# Side-chain recognition between a minibinder and a solute-binding protein

The starting design is a three-helix minibinder of 69 residues that lays its middle helix across the target, with the outer helices making contact on either side. The target is a solute-binding protein family 3/N-terminal domain-containing protein from Gammaproteobacteria, possibly just one domain of it. All structures and binding outcomes here are predicted, not measured.

Target sequence: MIGVADFPPYSIVEGDKFSGAEVDIVRESLTIAGYQVEFTSYPYGRLPISFRQKQIDGAIVTLKNFKDIEVFYSDIVLPEYQTVAIHLNKTGLDISTINDLQDKSILAHQRASLFYGDDYKRIALSNKEKSLYQETSKQQSQILMLFKERVDVIVLAHEIFNYFKARTEYKNSDTEYVVSKIFGEKFGFYNVFWDREVCDGFNRGLYIIKENGTYDRIVSQYLESQEPNPHQERFRDLE

Starting binder: SMTVEELILKVAALAMRVRKKAEGGDGDLFNLFMYAMPAVMNTNEDQLQSEETAEDLRYIARKLEEALQ

In silico complex, binder last:
Amino acid sequence: MIGVADFPPYSIVEGDKFSGAEVDIVRESLTIAGYQVEFTSYPYGRLPISFRQKQIDGAIVTLKNFKDIEVFYSDIVLPEYQTVAIHLNKTGLDISTINDLQDKSILAHQRASLFYGDDYKRIALSNKEKSLYQETSKQQSQILMLFKERVDVIVLAHEIFNYFKARTEYKNSDTEYVVSKIFGEKFGFYNVFWDREVCDGFNRGLYIIKENGTYDRIVSQYLESQEPNPHQERFRDLE
Amino acid sequence: SMTVEELILKVAALAMRVRKKAEGGDGDLFNLFMYAMPAVMNTNEDQLQSEETAEDLRYIARKLEEALQ
């Protein structure tokens, strides 16, 4: 039994159906190791408590800091979460630092103003006073508002942008956009298990699916750009 | 006791301190930040009166505080 929380596109919970990049990797890896894999859902903040209480045998994307108990952490499953700023190339904007967001209209992910430092928070408050800053829990709306040119900039994970854009009317748009990596480095996801043999089996299965192409198919399906023209996505150099 | 809204602010502040400490290359600290951020990000309006949500956020705050010692 593996604990999961809804966090698209990494973990997608739709009633009794479990999918997403990390869920599919875990399912494939453990199946190759000879396990029958079942998932159960929890609120995101509940996963560490449910795991610590042994309600689940493992958890997707959980605390690595269980120093008082013997648990086993997998190899990195996905080294792919990076917050970015995205704007349409036609605007001519140059977003190379957080300060360049001043006086631009912004639609950010829910509670973004809490996570990107004092300069970002100050600019979010300043822009909000001018009706230029909003946050949403509905990240598909960020894609729609950007491509409808109703905001200058969106702030979200690059991988989440790729996922949702492929699921909007802008899937096949040829409109060019610029990705600005102004919020720091990307980092990876780990899984935790109570049983060393399960964890070792997972790591062996993970190695096999990385070699046989299954891993790359899953990553491509959920996390990669699906742009028909590869020049449509542009990157702004970091400062 | 702290409300869910107050705990959101506390967890976020602690998570940012952990993220800054993790810039020295500590993968365990990055994982802790990465867990705490979505837990706060995904606490929706219908959870603001939930004692279970408050309990969860207090647990996360405690783990973040331990990592900063």

Binder helix 1 rests against the target's Arg111, Leu114 and Phe115. Helix 2 covers an aromatic surface that includes target Phe7, Tyr44, Tyr81 and Phe187, while helix 3 presents acidic side chains to target Arg46. Each trial alters the best design so far, called the baseline, and is compared with it.

## 1. Arg19→Lys, Gly27→Glu and Met37→Lys

Binder Arg19, in helix 1, hydrogen-bonds to the backbone of target Phe183. In helix 2, Gly27 has no lasting contact, and Met37 lies against target Tyr81 and Phe115. Binding-wise, the variant is predicted to be greatly improved, and all three swaps enter the baseline.

Lys19 and Lys37 both form salt bridges with target Glu185. Lys37 also lies along target Phe115 and Tyr116 and hydrogen-bonds to the latter, while Glu27 finds no steady partner. Charge pairing around Glu185 is a plausible source of the gain, though this trial cannot apportion the credit.

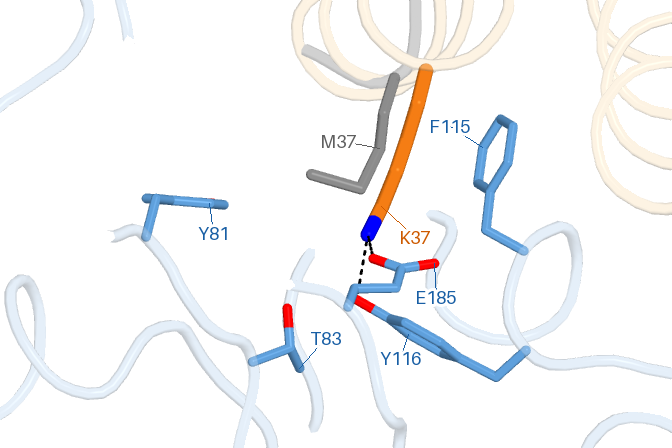
Met37→Lys beside target Tyr81, Phe115, Tyr116 and Glu185, with the old side chain gray, the new one orange and target residues blue. Dashes in these pictures mark polar contacts in a single prediction; only those that persist from model to model count as bonds in the text.

## 2. Ile8→Asp, Lys37→Tyr and Glu52→Leu

Binder Ile8, in helix 1, leans on target Arg111; Lys37 links target Tyr116 and Glu185; and Glu52, in helix 3, pairs with target Arg46. Together the swaps are a strongly affinity-reducing change in the prediction.

The variant cannot be placed reliably on the target. Removing salt bridges and a nonpolar contact could each contribute.

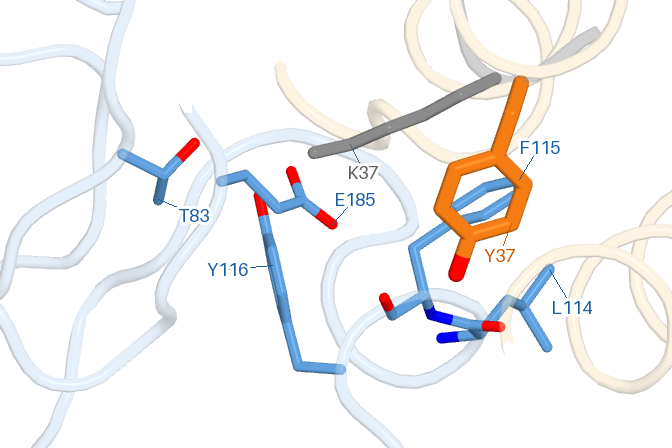
Lys37→Tyr, laid onto the baseline pose, near target Phe115, Tyr116 and Glu185.

## 3. Lys37→Arg

Binder Lys37 rests on target Phe115 while bonding to Tyr116 and Glu185. Arginine presumably makes the binder far inferior to the baseline in modelled binding.

Arg37 keeps the Phe115 contact and the salt bridge but loses Tyr116. Positive charge alone therefore seems insufficient: the broad guanidinium group may not fit where lysine's compact amine does.

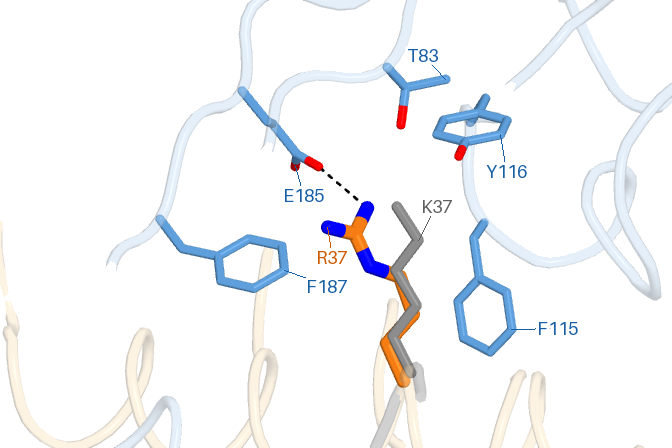
Lys37→Arg among target Phe115, Tyr116, Glu185 and Phe187.

## 4. Phe30→Arg

Binder Phe30, in helix 2, sits against target Phe187. According to the prediction, arginine here makes the binder much worse at holding the target.

No dependable bound arrangement emerges. The swap probably trades a favorable contact between nonpolar rings for a charge that is costly to shield from water.

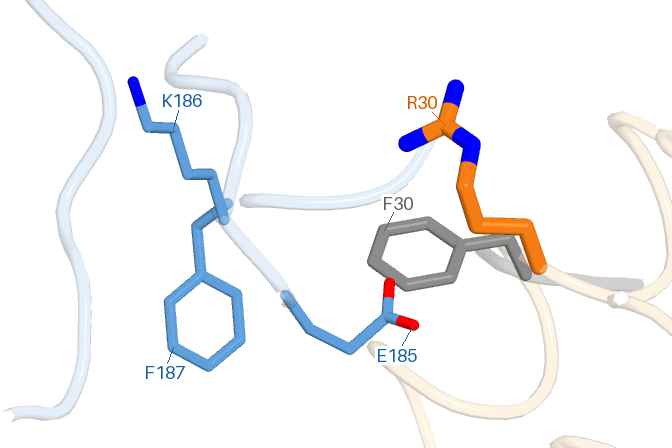
Phe30→Arg beside target Glu185, Lys186 and Phe187.

## 5. Val40→Glu

Binder Val40, late in helix 2, touches target Phe115, and its backbone hydrogen-bonds to target Arg111. One would expect the glutamate variant to bind far more weakly than the baseline.

Its position on the target is uncertain. Although Arg111 is close, a carboxylate probably suits the neighboring Phe115 ring poorly.

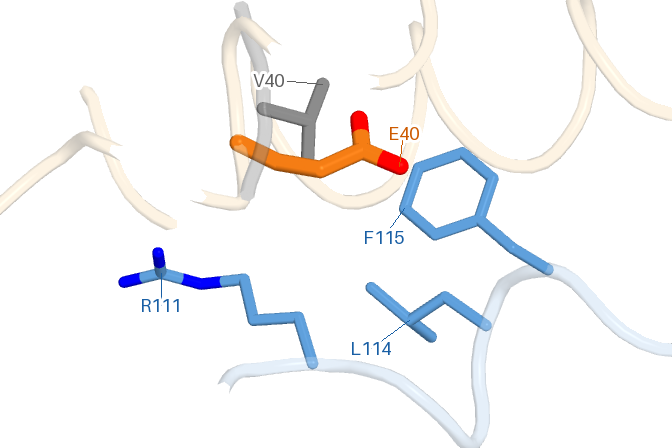
Val40→Glu, laid onto the baseline pose, with target Arg111, Leu114 and Phe115.

## 6. Ile8→Asp

This swap changes only the helix 1 isoleucine that leans on target Arg111. Relative to the baseline, it sharply weakens the computed association.

The complex is too uncertain to read contacts from. Arginine offers a hydrocarbon stem as well as a charge, and isoleucine may cover that stem in a way aspartate cannot. This swap alone could account for trial 2, although its companions there may also do harm.

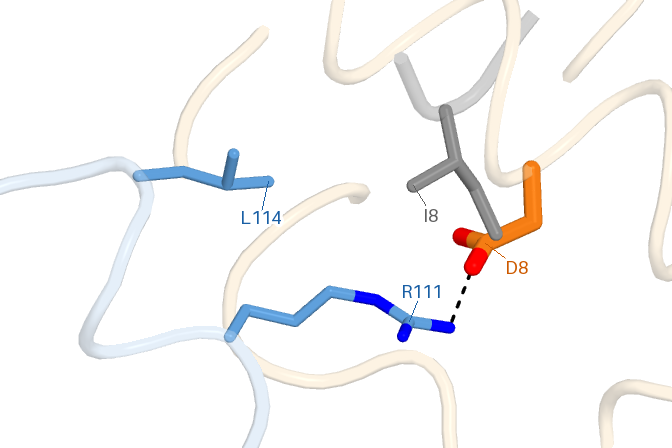
Ile8→Asp next to target Arg111 and Leu114.

## 7. Ala15→Ile, Val40→Asp and Thr43→Tyr

Binder Ala15, in helix 1, grazes target Phe115, on which Val40 rests. The backbones of Val40 and loop residue Thr43 bond to target Arg111. Predicted binding is severely impaired.

The binder has no well-defined placement. An acid at position 40 echoes trial 5, but added bulk at the other positions may matter too.

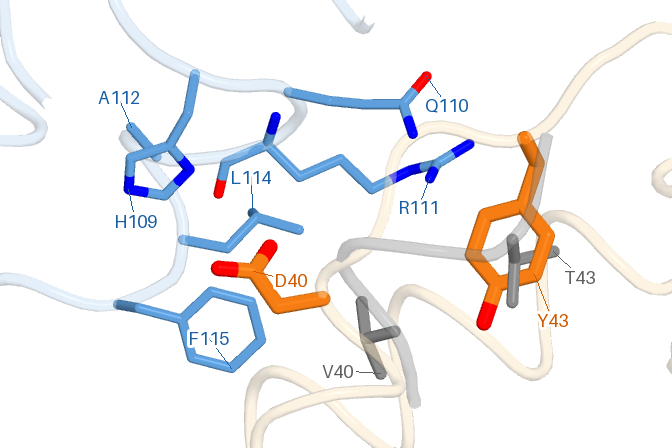
Val40→Asp and Thr43→Tyr, laid onto the baseline pose, near target Gln110, Arg111 and Phe115.

## 8. Lys37→Gln

A neutral amide replaces the binder amine that bonds to target Tyr116 and Glu185. The change is computed to reduce affinity greatly.

Gln37 retains only the contact with target Phe115. Read alongside the arginine variant, this suggests that the site rewards charge and hydrogen-bond geometry together.

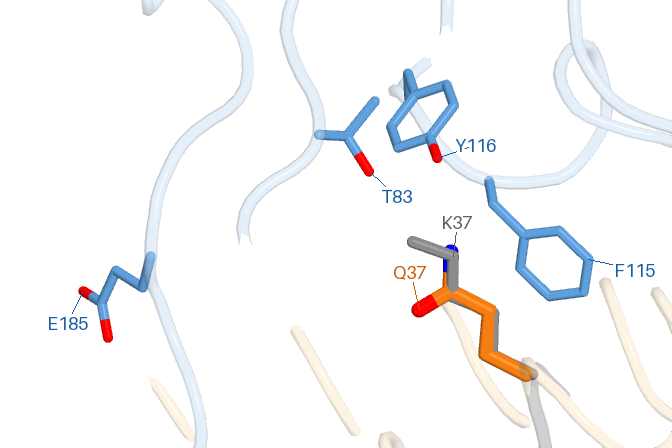
Lys37→Gln with target Thr83, Phe115, Tyr116 and Glu185.

## 9. Ala15→Phe, Tyr35→Leu and Lys37→Leu

Binder Ala15 brushes target Phe115, and Lys37 engages target Phe115, Tyr116 and Glu185. Tyr35, in helix 2, lies against target Gly45 and Pro48 and hydrogen-bonds to the Gly45 backbone. In predicted binding, the variant is far inferior to the baseline.

No reliable structure of the complex results. Neither leucine can supply the polar bonds it replaces, and Phe15 may crowd the interface, but these effects cannot be separated.

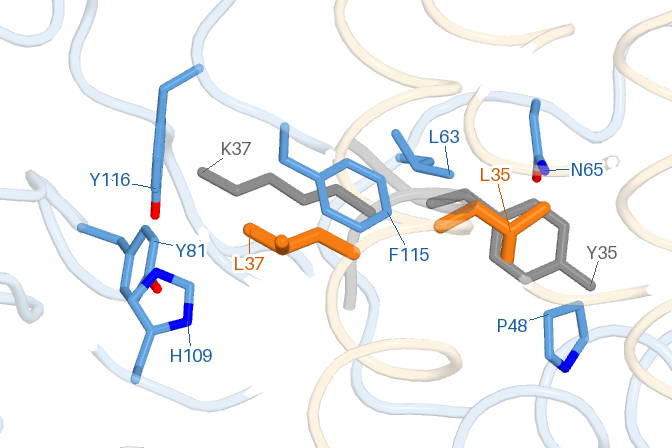
Tyr35→Leu and Lys37→Leu amid target Pro48, Leu63, Tyr81, Phe115 and Tyr116.

## 10. Tyr35→His

A smaller ring replaces the binder tyrosine that reaches target Gly45 and Pro48. The prediction makes this binder much worse at holding the target.

His35 touches target Pro48 and Leu63 but makes no bond to Gly45, and binder Asn31 loses its hold on target Leu63 and Asn65. Tyrosine's length probably lets it fill the space and reach the target backbone at once.

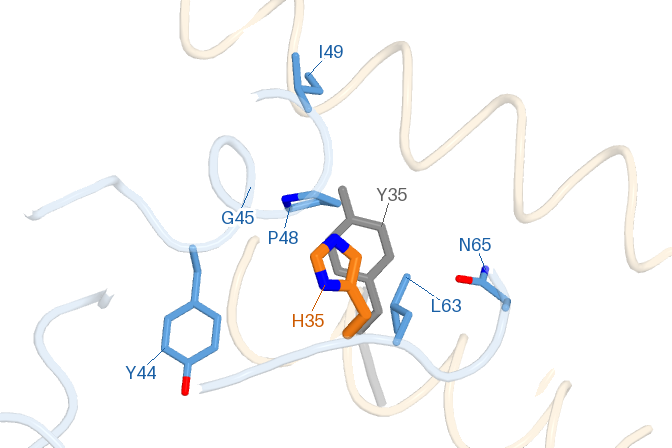
Tyr35→His near target Tyr44, Gly45, Pro48 and Leu63.

## 11. Asp56→Trp

Binder Asp56, in helix 3, nestles against target Gly45, Arg46 and Ile49, forming a salt bridge with the arginine. The tryptophan variant is expected to bind much more weakly than the baseline.

Trp56 touches only Gly45, and some distant packing is lost as well. The likely costs are the missing charge pair and a ring too large for the site.

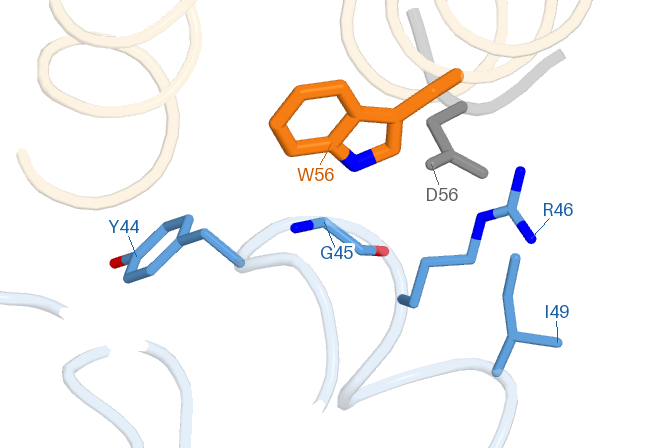
Asp56→Trp against target Tyr44, Gly45, Arg46 and Ile49.

## 12. Asn31→Asp, Tyr35→Gln and Ala54→Ile

Binder Asn31, in helix 2, touches target Leu63 and bonds through its backbone to target Asn65. Tyr35 meets target Gly45 and Pro48, while Ala54, in helix 3, has no stable contact. These swaps greatly weaken the modelled association.

The binding geometry is unresolved. Loss of the tyrosine is a reasonable suspect given trial 10, though the other swaps may contribute.

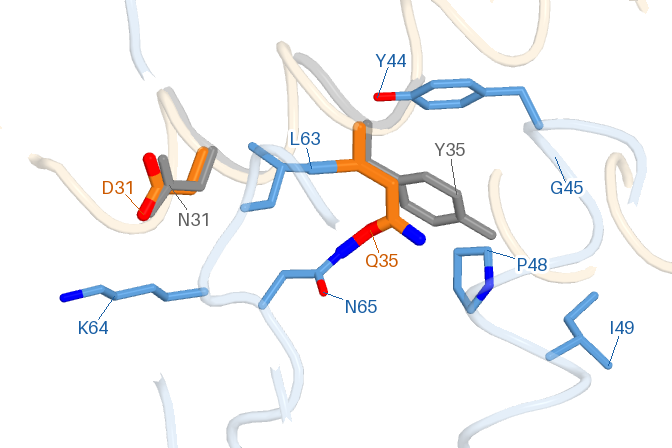
Tyr35→Gln and Asn31→Asp near target Gly45, Pro48, Leu63 and Asn65.

## 13. Ile60→Val

Binder Ile60, in helix 3, only skims target Gly45. Binding-wise, the valine variant is predicted to be impaired, though less heavily than the preceding variants.

Val60 makes no persistent contact. Binder Tyr35 gains target Leu63, and binder Asn31 loses its bond to target Asn65. These small shifts do not clearly explain the result.

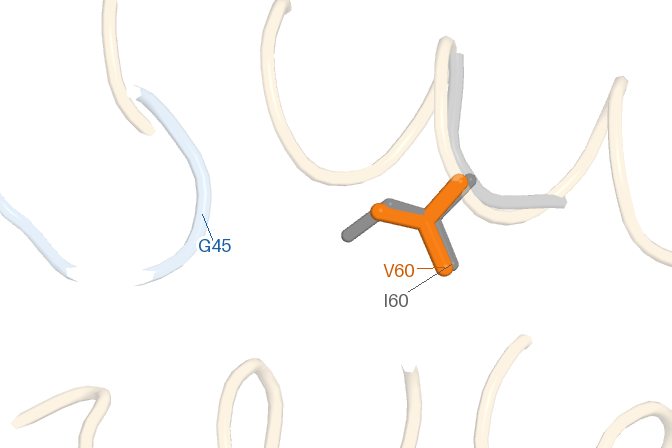
Ile60→Val opposite target Gly45.

## 14. Lys37→Phe

An aromatic ring replaces the binder lysine lodged among target Phe115, Tyr116 and Glu185. In the model this is an affinity-reducing change.

Phe37 meets target Tyr81, His109 and Phe115, but the Tyr116 bond disappears, and neither position 37 nor binder Lys19 now pairs with Glu185. The new packing may partly compensate, which would explain a milder loss than with arginine or glutamine.

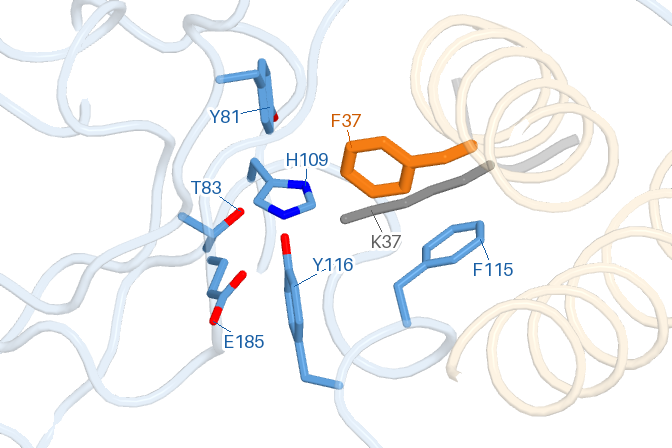
Lys37→Phe among target Tyr81, His109, Phe115, Tyr116 and Glu185.

## 15. Asn31→Asp, Thr43→Met and Asn44→Glu

Binder Asn31 contacts target Leu63 and Asn65. In the binder loop, the Thr43 backbone bonds to target Arg111, and Asn44 to target Gln110. The swaps leave predicted binding far below that of the baseline.

Asp31 keeps only Leu63, the Met43 backbone bonds to Gln110 instead, and Glu44 has no regular partner. Binder Met41 also loses its backbone bond to Gln110. A disturbed hydrogen-bond network and unpaired acids are both plausible causes.

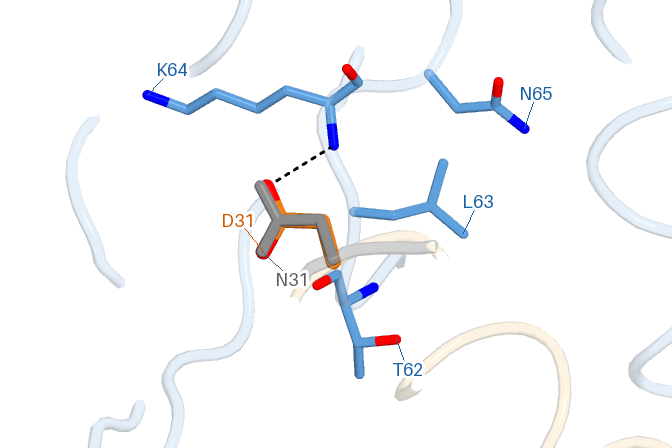
Asn31→Asp alongside target Thr62, Leu63, Lys64 and Asn65.

## 16. Leu9→Asp, Phe30→Trp and Tyr35→Asn

Binder Leu9, in helix 1, meets target Leu114; Phe30 meets target Phe187; and Tyr35 meets target Gly45 and Pro48. According to the prediction, the variant holds the target far less well.

Asp9 hardly reaches Leu114. Trp30 shifts to target Glu185 and Lys186, and Asn35 to target Thr62 and Leu63, each bonding to the target backbone. Binder Glu27 gains a bond to target Tyr190. The new hydrogen bonds apparently cannot repay the lost nonpolar packing.

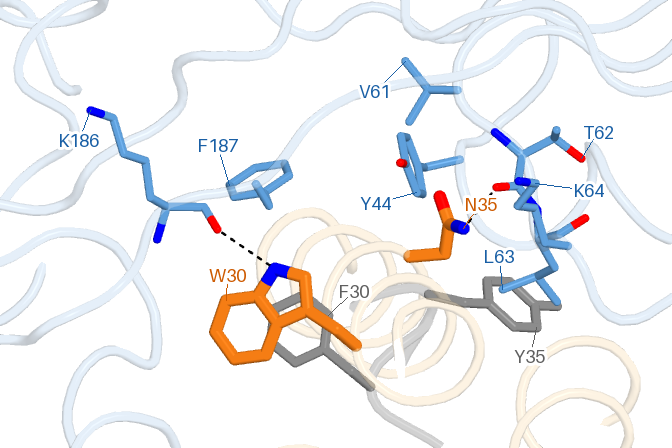
Tyr35→Asn and Phe30→Trp with target Thr62, Leu63, Lys186 and Phe187.

## 17. Ile8→Val, Asn42→Asp and Leu48→Tyr

Binder Ile8 rests on target Arg111, which loop residue Leu48 just brushes. Asn42, in helix 2, lightly touches target Phe7, Tyr44 and Gln110. One would expect this variant to bind far less tightly than the baseline.

Val8 still meets Arg111, Tyr48 adds a hydrogen bond to it, and Asp42 remains in marginal contact. The contacts do not explain so large a loss, though an unpaired charge at position 42 is one possibility.

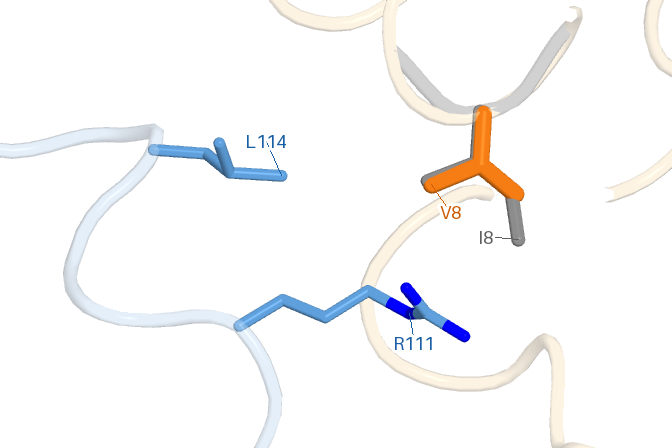
Ile8→Val beside target Arg111 and Leu114.

## 18. Pro38→Phe

Binder Pro38, within helix 2, touches target Tyr44. Relative to the baseline, phenylalanine strengthens the predicted association, and the swap is kept.

Phe38 reaches target Phe7, Tyr44, Tyr81, Phe187 and Phe189. Nearby, binder Met34 gains target Tyr81, and binder Tyr35 gains target Tyr44 and Leu63. The ring probably fills an aromatic hollow that proline leaves open, and removing proline may also steady the helix. Binder Asn31 loses its bond to target Asn65 here too, so that loss alone is a poor explanation for earlier declines.

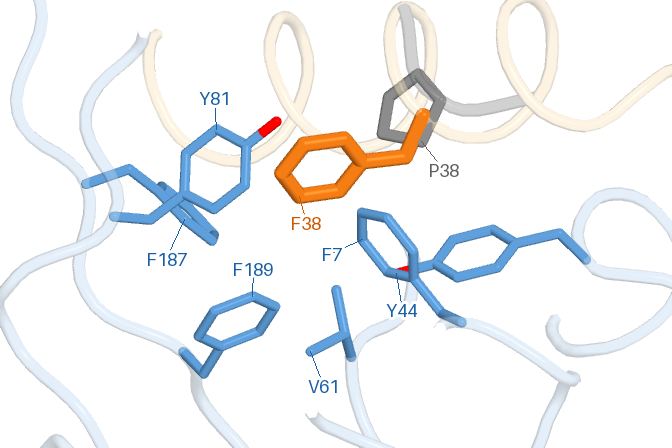
Pro38→Phe among target Phe7, Tyr44, Tyr81, Phe187 and Phe189.

## The resulting design and the target's preferences

The best design overall is that of trial 18, carrying Arg19→Lys, Gly27→Glu, Met37→Lys and Pro38→Phe. It is predicted to bind far better than the start, with a confidently modelled interface.

Final binder: SMTVEELILKVAALAMRVKKKAEGGDEDLFNLFMYAKFAVMNTNEDQLQSEETAEDLRYIARKLEEALQ

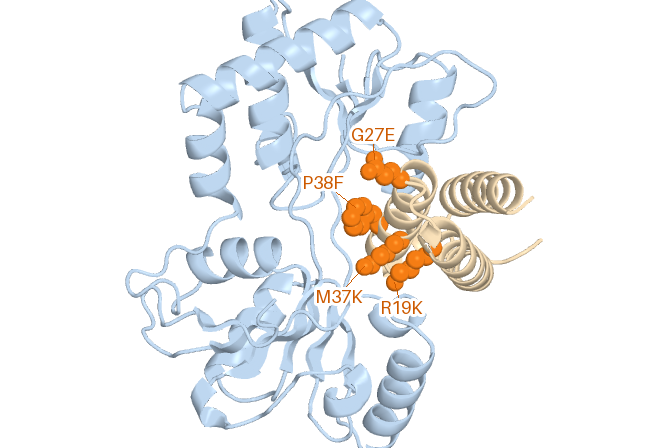
The final complex, with the target pale blue, the binder pale orange and side chains that differ from the start as orange spheres.

The predictions favor an aromatic core on binder helix 2: Phe38 in the target's cluster of rings, Phe30 against target Phe187, and Tyr35 spanning target Pro48 and the nearby backbone. At binder position 37 they favor lysine, which combines packing, a hydrogen bond to target Tyr116 and a salt bridge to target Glu185, a partner it shares with binder Lys19. On the flanks they favor binder Asp56 facing target Arg46, along with nonpolar Ile8, Val40 and Ile60.

They disfavor acids at binder positions 8 and 40 despite the nearby target arginine, as well as arginine at 30 or 37, neutral replacements for Lys37, shorter side chains at 35 or 60, and tryptophan at 56. Binder Leu9 and the loop that bonds to target Gln110 and Arg111 also seem worth preserving, though that evidence comes only from combined swaps.